Client: What chemical problem does this site pose?

Consultant: The target, a FecR N-terminal domain-containing protein from Gammaproteobacteria, presents helices that mix tryptophan, methionine and leucine with acids and arginines. A binder has to cover greasy patches while accommodating the charges beside them. All structures and outcomes here come from computation, not experiment.

Client: The target sequence is: MRGTTTTTDMADRDPAWEQAMDWVMREHEQGALDASDQRTLHDWLAAAPAHQKAYQEARRVWLLTGMLPGEGEV

The starting antibody Fv is: VH: DVQLQESGPGLVKPSQSLSLTCSVTGYSISSLHLWSWIRQFPGNKLEWMGYILYDRVMGFNPSLKSRFSITRDTSKNQFFLKLNSVTTEDTATYYCTRVGGVGLSFGFWGQGTSVTVSS VL: DIQLTQTTSSLSASLGDRVTISCRASQDVDDYLNWYQQKPDGTVKLLIYYADNLQSGVPSRFTASGSGRDYSLAISNLEQEDIATYFCQQDGTSFTTFGGGTKLEIK

Here is the predicted structure of the unmutated complex.
């Protein structure tokens, strides 16, 4: 259950983190993504392992800071 | 090459307000990262103070909530700490940091600025 | 809040040694435990995140391990530049906390 092994450059991770946070904030604002956005998110998550890791971390950070709905709302 | 630099007065009198500036270069504070203040007391104890994302306070140390604020000015690429009603117990080195990328770890730190609260 | 205890406040070692610094949490932090180096001039950098992941640019002689409540940082082949104070930090909760620090000295 360890987090992401850092095999990527810090510069590469910054864009993935910002994109992940944007998805998480959109999910929060809308309560749930529509079907088109769900497909776009799914494709983005599948495009790189770094995207999946960034999204998992962004969701955790958002939850810890009290800004995310519970996991059942994703 | 993200760089953070703290600035502000080194001496503040008790009951006054402490105001510090973090100047950021090499990265935009309008980004979707959390920005934070941490202070280190004499004796080395580190204390997290709060997070900001955009203009939202994302969390803060409960012991500071009535005295602490964190704000930003995107036109200058700066964010700020204000701590009201200071006492000698607020004497510390203050660091600004960027959070994110790997959880709530503090990946980038300023050099630190020493603040003494004394009559 | 979660308290982090670094029971050794000061550690004395020789160049070339292997040293280990311990951090114990008051409750399980689920590997959300990070390590920092503070040089004598006050500069701080992240060394290790999520229990055992080495931050980019940190020498491989730094390693870390642990789980649950018990974590450690190890420095192999100790060098002069490793003289610093080392802090653990937990980010398993929104109220992040730091250990009291362990100062590494040369004897």
């Amino acid at each position: 259950m360890r987090g992401t092994t850092t095999t990527t450059d810090m510069a590469d991770r910054d864009p993935a983190w910002e994109q992940a946070m944007d998805w998480v904030m959109r999910e929060h604002e809308q309560g749930a993504l529509d079907a088109s956005d769900q497909r776009t998110l799914h494709d983005w998550l599948a495009a790189a392992p770094a995207h999946q890791k960034a999204y998992q971390e962004a969701r955790r950070v958002w939850l810890l800071t009290g800004m995310l709905p519970g996991e059942g709302e994703v | 090459d993200v760089q953070l630099q703290e600035s502000g007065p080194g001496l503040v009198k008790p009951s006054q307000s402490l105001s510090l500036t973090c100047s950021v270069t090499g990265y935009s504070i309008s980004s979707l990262h959390l920005w934070s203040w941490i202070r280190q007391f004499p004796g080395n104890k580190l204390e997290w103070m709060g997070y900001i994302l955009y203009d939202r306070v994302m969390g803060f140390n409960p012991s500071l909530k009535s005295r602490f604020s964190i704000t930003r000015d995107t036109s200058k690429n700066q964010f700020f700490l204000k701590l009201n009603s200071v006492t000698t117990e607020d004497t510390a080195t203050y660091y600004c940091t960027r959070v994110g990328g790997v959880g709530l770890s503090f990946g980038f730190w300023g050099q630190g600025t020493s603040v003494t609260v004394s009559s | 809040d979660i308290q982090l205890t670094q029971t050794t406040s000061s550690l004395s070692a020789s160049l070339g040694d292997r040293v280990t610094i311990s951090c114990r949490a008051s409750q399980d932090v689920d590997d959300y435990l990070n390590w920092y180096q503070q040089k004598p001039d006050g500069t701080v950098k992240l060394l290790i995140y999520y229990a055992d992941n080495l931050q980019s640019g940190v020498p491989s002689r730094f390693t870390a391990s642990g789980s649950g409540r018990d974590y450690s940082l190890a420095i192999s082949n100790l060098e002069q530049e490793d003289i610093a104070t080392y802090f653990c930090q937990q980010d398993g909760t929104s109220f992040t906390t730091f250990g009291g620090g362990t100062k590494l000295e040369i004897k």

Numbering is sequential along each chain. What does heavy-chain H33Y+Y54G do?

Consultant: The modelled interface improves, so this design becomes the parent. In CDR-H1, tyrosine keeps the histidine's contacts with target W17 and E18 and adds a hydrogen bond to the D14 backbone. Glycine in CDR-H2 gives up contact with target M25, while heavy-chain V2 reaches target D12. Neither change can be credited alone.

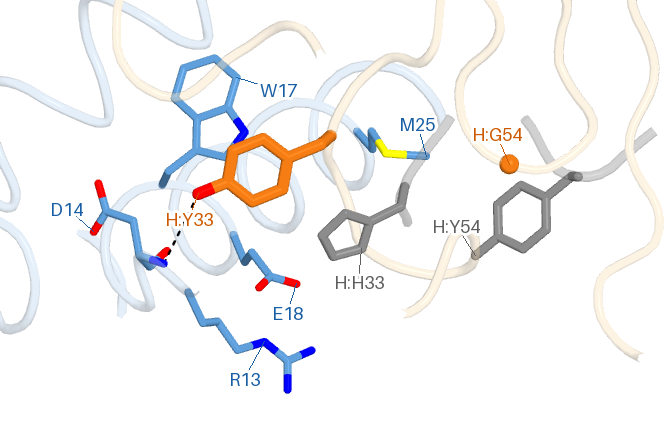
Heavy-chain H33Y+Y54G near target D14, W17, E18 and M25, with old side chains gray, new ones orange and target residues blue. In every panel, a dashed line is a polar contact in that particular model; some don't hold up in repeat predictions, and the text doesn't count them.

Client: What about heavy-chain G59V+R98H?

Consultant: Predicted binding is much weaker. Valine in CDR-H2 gains contact with target T65 and L68, but histidine in CDR-H3 trades the arginine's hydrogen bond to the target D12 backbone for contact with M10. The antibody also repositions. Added bulk or the lost positive charge could be responsible.

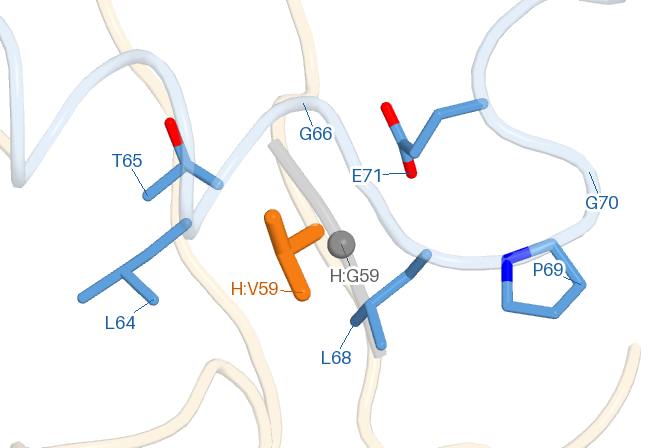
Heavy-chain G59V beside target T65, L68, P69 and G70.

Client: And heavy-chain D55K+R98K?

Consultant: This pair is predicted to be neutral, so the parent stays. Heavy-chain K98 preserves the hydrogen bond to the target D12 backbone, suggesting that another long cation can substitute. Heavy-chain position 55, previously without a steady partner, makes a backbone hydrogen bond with target V74.

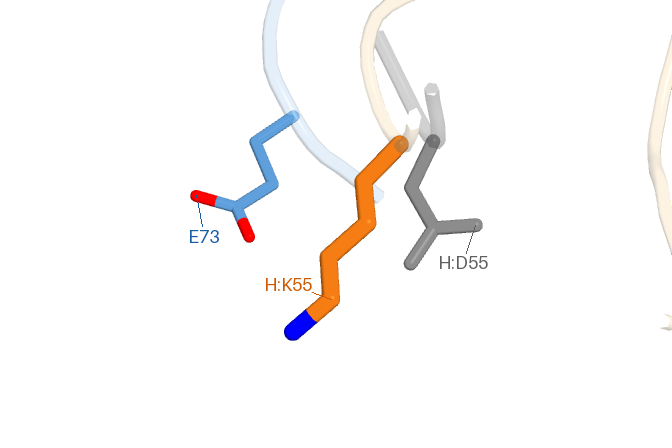
Heavy-chain D55K with target E73.

Client: How does heavy-chain L32M+G103S fare?

Consultant: The modelled interface deteriorates. Methionine in CDR-H1 reaches target M25 but loses the leucine's contact with D22 and its backbone hydrogen bond to E18. Serine in CDR-H3 loses the glycine's backbone bond to target E57, perhaps because that loop needs glycine's flexibility.

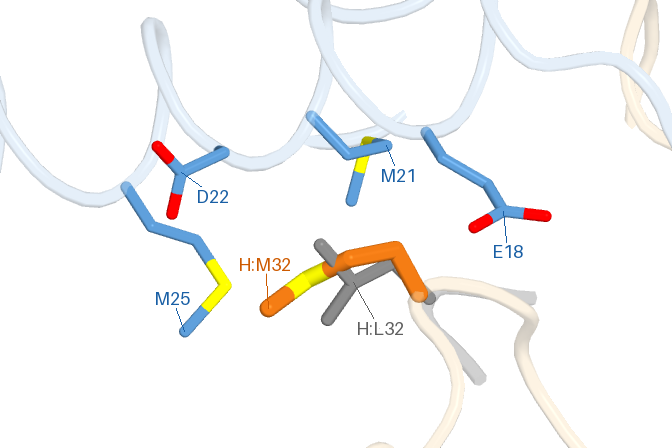
Heavy-chain L32M among target E18, M21, D22 and M25.

Client: What happens with heavy-chain S31D+Y33N?

Consultant: Predicted binding is weaker. Asparagine only grazes target W17 and E18, where the tyrosine ring lay, and the bond to the D14 backbone disappears. Heavy-chain position 31 is marginal either way, so the lost ring is the likelier cause, though an extra acid near this acidic helix may contribute.

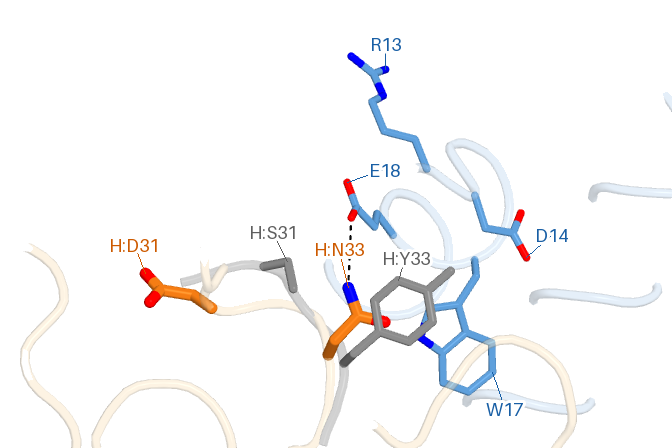
Heavy-chain S31D+Y33N near target D14, W17 and E18.

Client: And heavy-chain L32E+G101D?

Consultant: These changes are predicted to be strongly deleterious. Leucine lay against target E18, M21 and D22; glutamate touches M25 instead, loses the backbone hydrogen bonds and puts negative charge beside D22. Repulsion plausibly adds to the lost packing. The CDR-H3 aspartate, like the glycine before it, just brushes target W17.

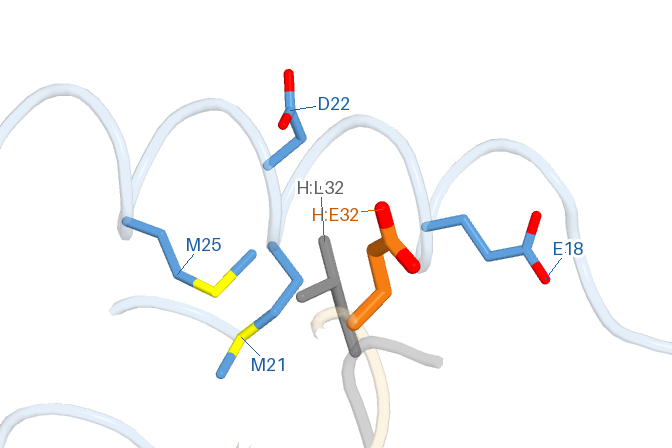
Heavy-chain L32E with target E18, M21, D22 and M25.

Client: What does light-chain G92Y do?

Consultant: It makes predicted binding weaker. This CDR-L3 position only skims target R60 and L64 with either residue, so the ring gains little. The antibody settles differently, and despite new contacts elsewhere, heavy-chain L34 leaves target V61 and heavy-chain V2 leaves target D12.

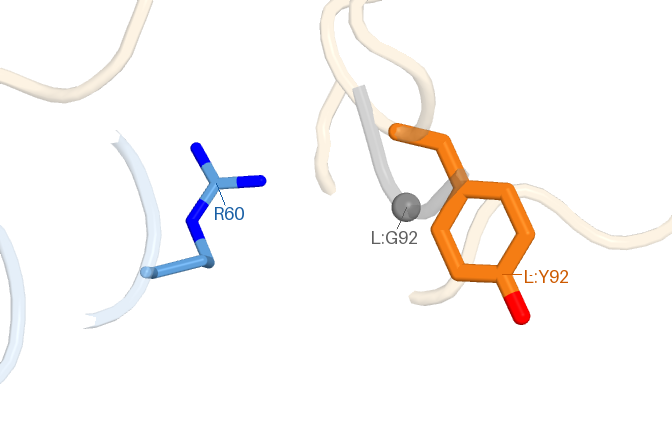
Light-chain G92Y near target R60.

Client: And light-chain A51T?

Consultant: The modelled interface is essentially unchanged, and the parent stays. Neither residue at this CDR-L2 position makes lasting contact with the target.

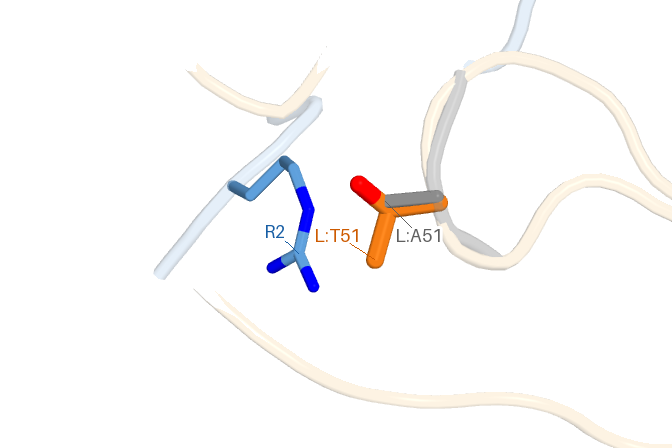
Light-chain A51T with target R2, the old binder overlaid on the new pose.

Client: What about heavy-chain Y33R+G103L?

Consultant: Predicted binding is far weaker. Arginine keeps contact with target W17, forms a salt bridge with D12 and bonds to the A11 and D12 backbone, but gives up D14 and E18. Leucine meets target R60 while losing the glycine's backbone bond to E57. The new polar contacts apparently cannot offset these losses.

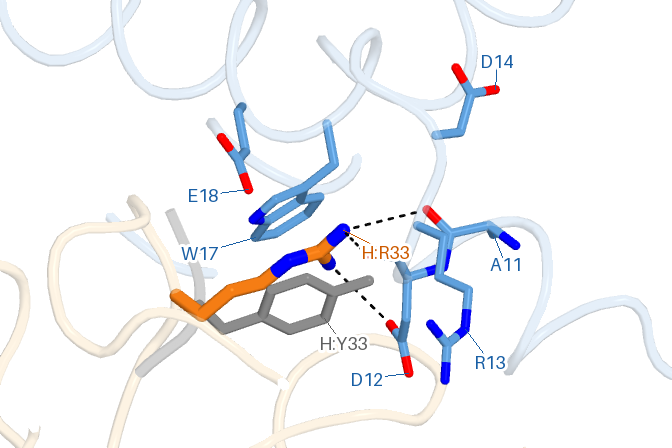
Heavy-chain Y33R near target A11, D12, D14, W17 and E18, the old binder overlaid on the new pose.

Client: And heavy-chain Y33F?

Consultant: It is predicted to be beneficial and gives the new parent. Phenylalanine lacks the hydroxyl's hydrogen bond but rests against target D14, W17 and E18. Heavy-chain R98 now forms a salt bridge with target D14, and heavy-chain V102 meets target R13, while heavy-chain V2 releases target D12. The ring appears to matter more than the hydroxyl.

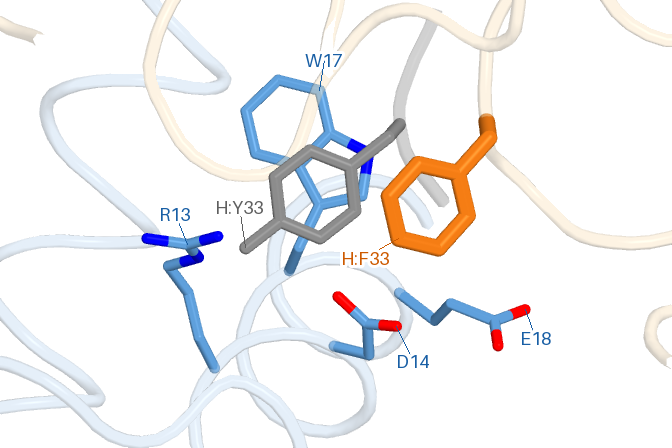
Heavy-chain Y33F beside target R13, D14, W17 and E18.

Client: How about heavy-chain L34V with light-chain D91E?

Consultant: The modelled interface deteriorates sharply. The shorter valine in CDR-H1 no longer reaches target V61. The longer glutamate in CDR-L3 keeps the salt bridge and backbone bond to target R60 but approaches the like-charged E57, which also loses its bond to heavy-chain G103. Side-chain length may matter at both positions.

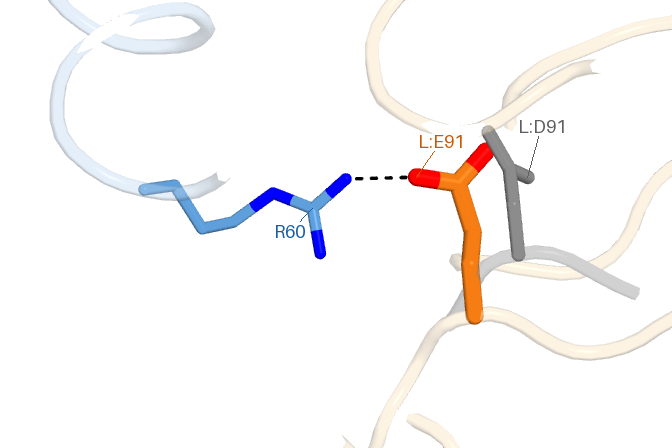
Light-chain D91E with target R60.

Client: What does heavy-chain R98I do?

Consultant: Predicted binding is weaker. The salt bridge to target D14 gives way to nonpolar contact with M10, and the antibody moves. Together with the histidine and lysine designs, this suggests that a long, positive side chain suits the position.

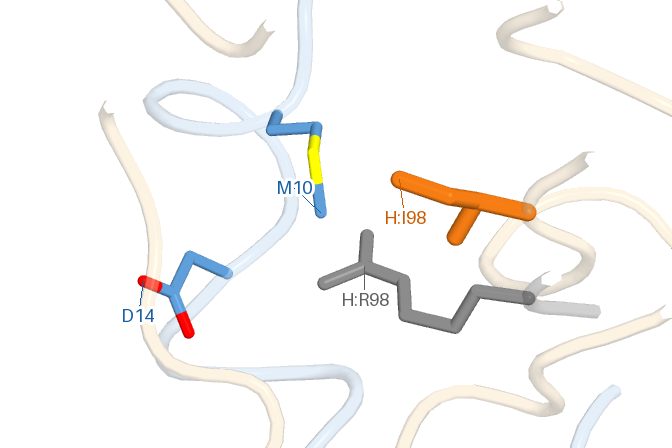
Heavy-chain R98I near target M10 and D14.

Client: And heavy-chain D55N+V102F?

Consultant: The modelled interface improves, and this design becomes the parent. In CDR-H3, phenylalanine lies against target E57, whereas valine touched R13. Light-chain Y32 gains hydrogen bonds to target E57 and R60, although heavy-chain L104 loses target L64. Asparagine only brushes target E73 and V74, but removes an acid near that acidic tail. Either change could contribute.

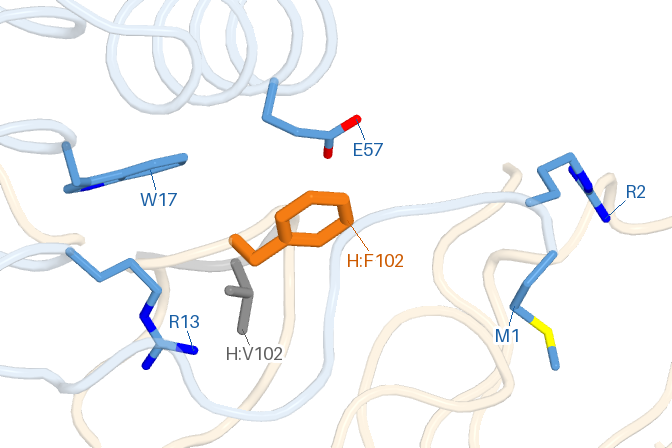
Heavy-chain V102F with target R13, W17 and E57.

Client: What about heavy-chain L53R with light-chain D31R?

Consultant: The pair is predicted to be strongly deleterious. In CDR-H2, arginine presses against target M25 and W62, which leucine hardly reached, bringing charge to a nonpolar patch. That may drive the accompanying rearrangement, in which heavy-chain L34 loses target V61. Light-chain position 31 has no steady contact before or after, so its share is unclear.

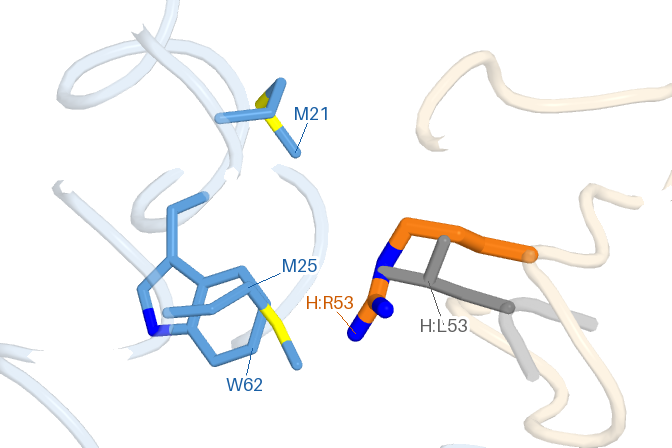
Heavy-chain L53R near target M21, M25 and W62.

Client: And heavy-chain F33R?

Consultant: Predicted binding is much weaker. Arginine still touches target W17 and gains a salt bridge with E18, yet the antibody shifts, breaking the bridge between heavy-chain R98 and target D14 and the backbone bond between heavy-chain L32 and target E18. The ring probably helps hold these neighbors in place.

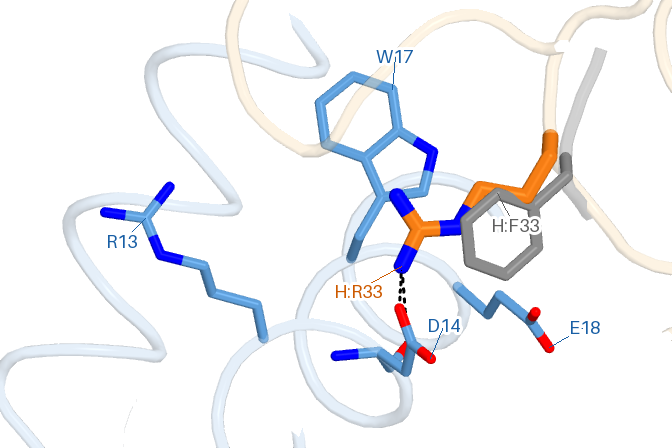
Heavy-chain F33R beside target D14, W17 and E18.

Client: Which design is best overall?

Consultant: The one carrying heavy-chain H33F+Y54G+D55N+V102F. Its interface is confidently modelled, and its predicted binding is far stronger than the starting design's. Its sequence is: VH: DVQLQESGPGLVKPSQSLSLTCSVTGYSISSLFLWSWIRQFPGNKLEWMGYILGNRVMGFNPSLKSRFSITRDTSKNQFFLKLNSVTTEDTATYYCTRVGGFGLSFGFWGQGTSVTVSS VL: DIQLTQTTSSLSASLGDRVTISCRASQDVDDYLNWYQQKPDGTVKLLIYYADNLQSGVPSRFTASGSGRDYSLAISNLEQEDIATYFCQQDGTSFTTFGGGTKLEIK

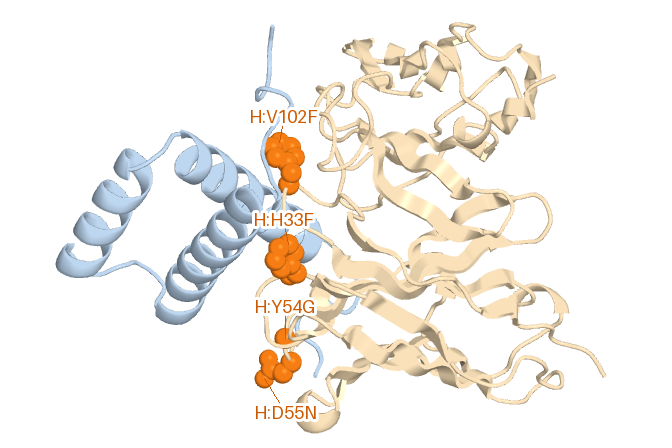
The final complex, with the target pale blue, the binder pale orange and side chains that differ from the start as orange spheres.

Client: What does this target want from a binder?

Consultant: Along the target helix bearing D14, W17, E18 and M21, the predictions favor heavy-chain L32, an aromatic ring at heavy-chain 33, preferably phenylalanine, and a long cation at heavy-chain 98. Around target E57, R60 and V61, they favor heavy-chain L34, F102 and G103 with light-chain Y32 and D91, although the evidence there comes from paired changes or contacts alone. CDR-H2 covers target W62, T65 and the following loop.

They disfavor arginine at heavy-chain 33, isoleucine at heavy-chain 98 and tyrosine at light-chain 92. More tentatively, they argue against acids near target D22 or E57, charge against M25 and W62, and any side chain at heavy-chain 103. A new salt bridge is no sure gain if it disturbs the contacts around it.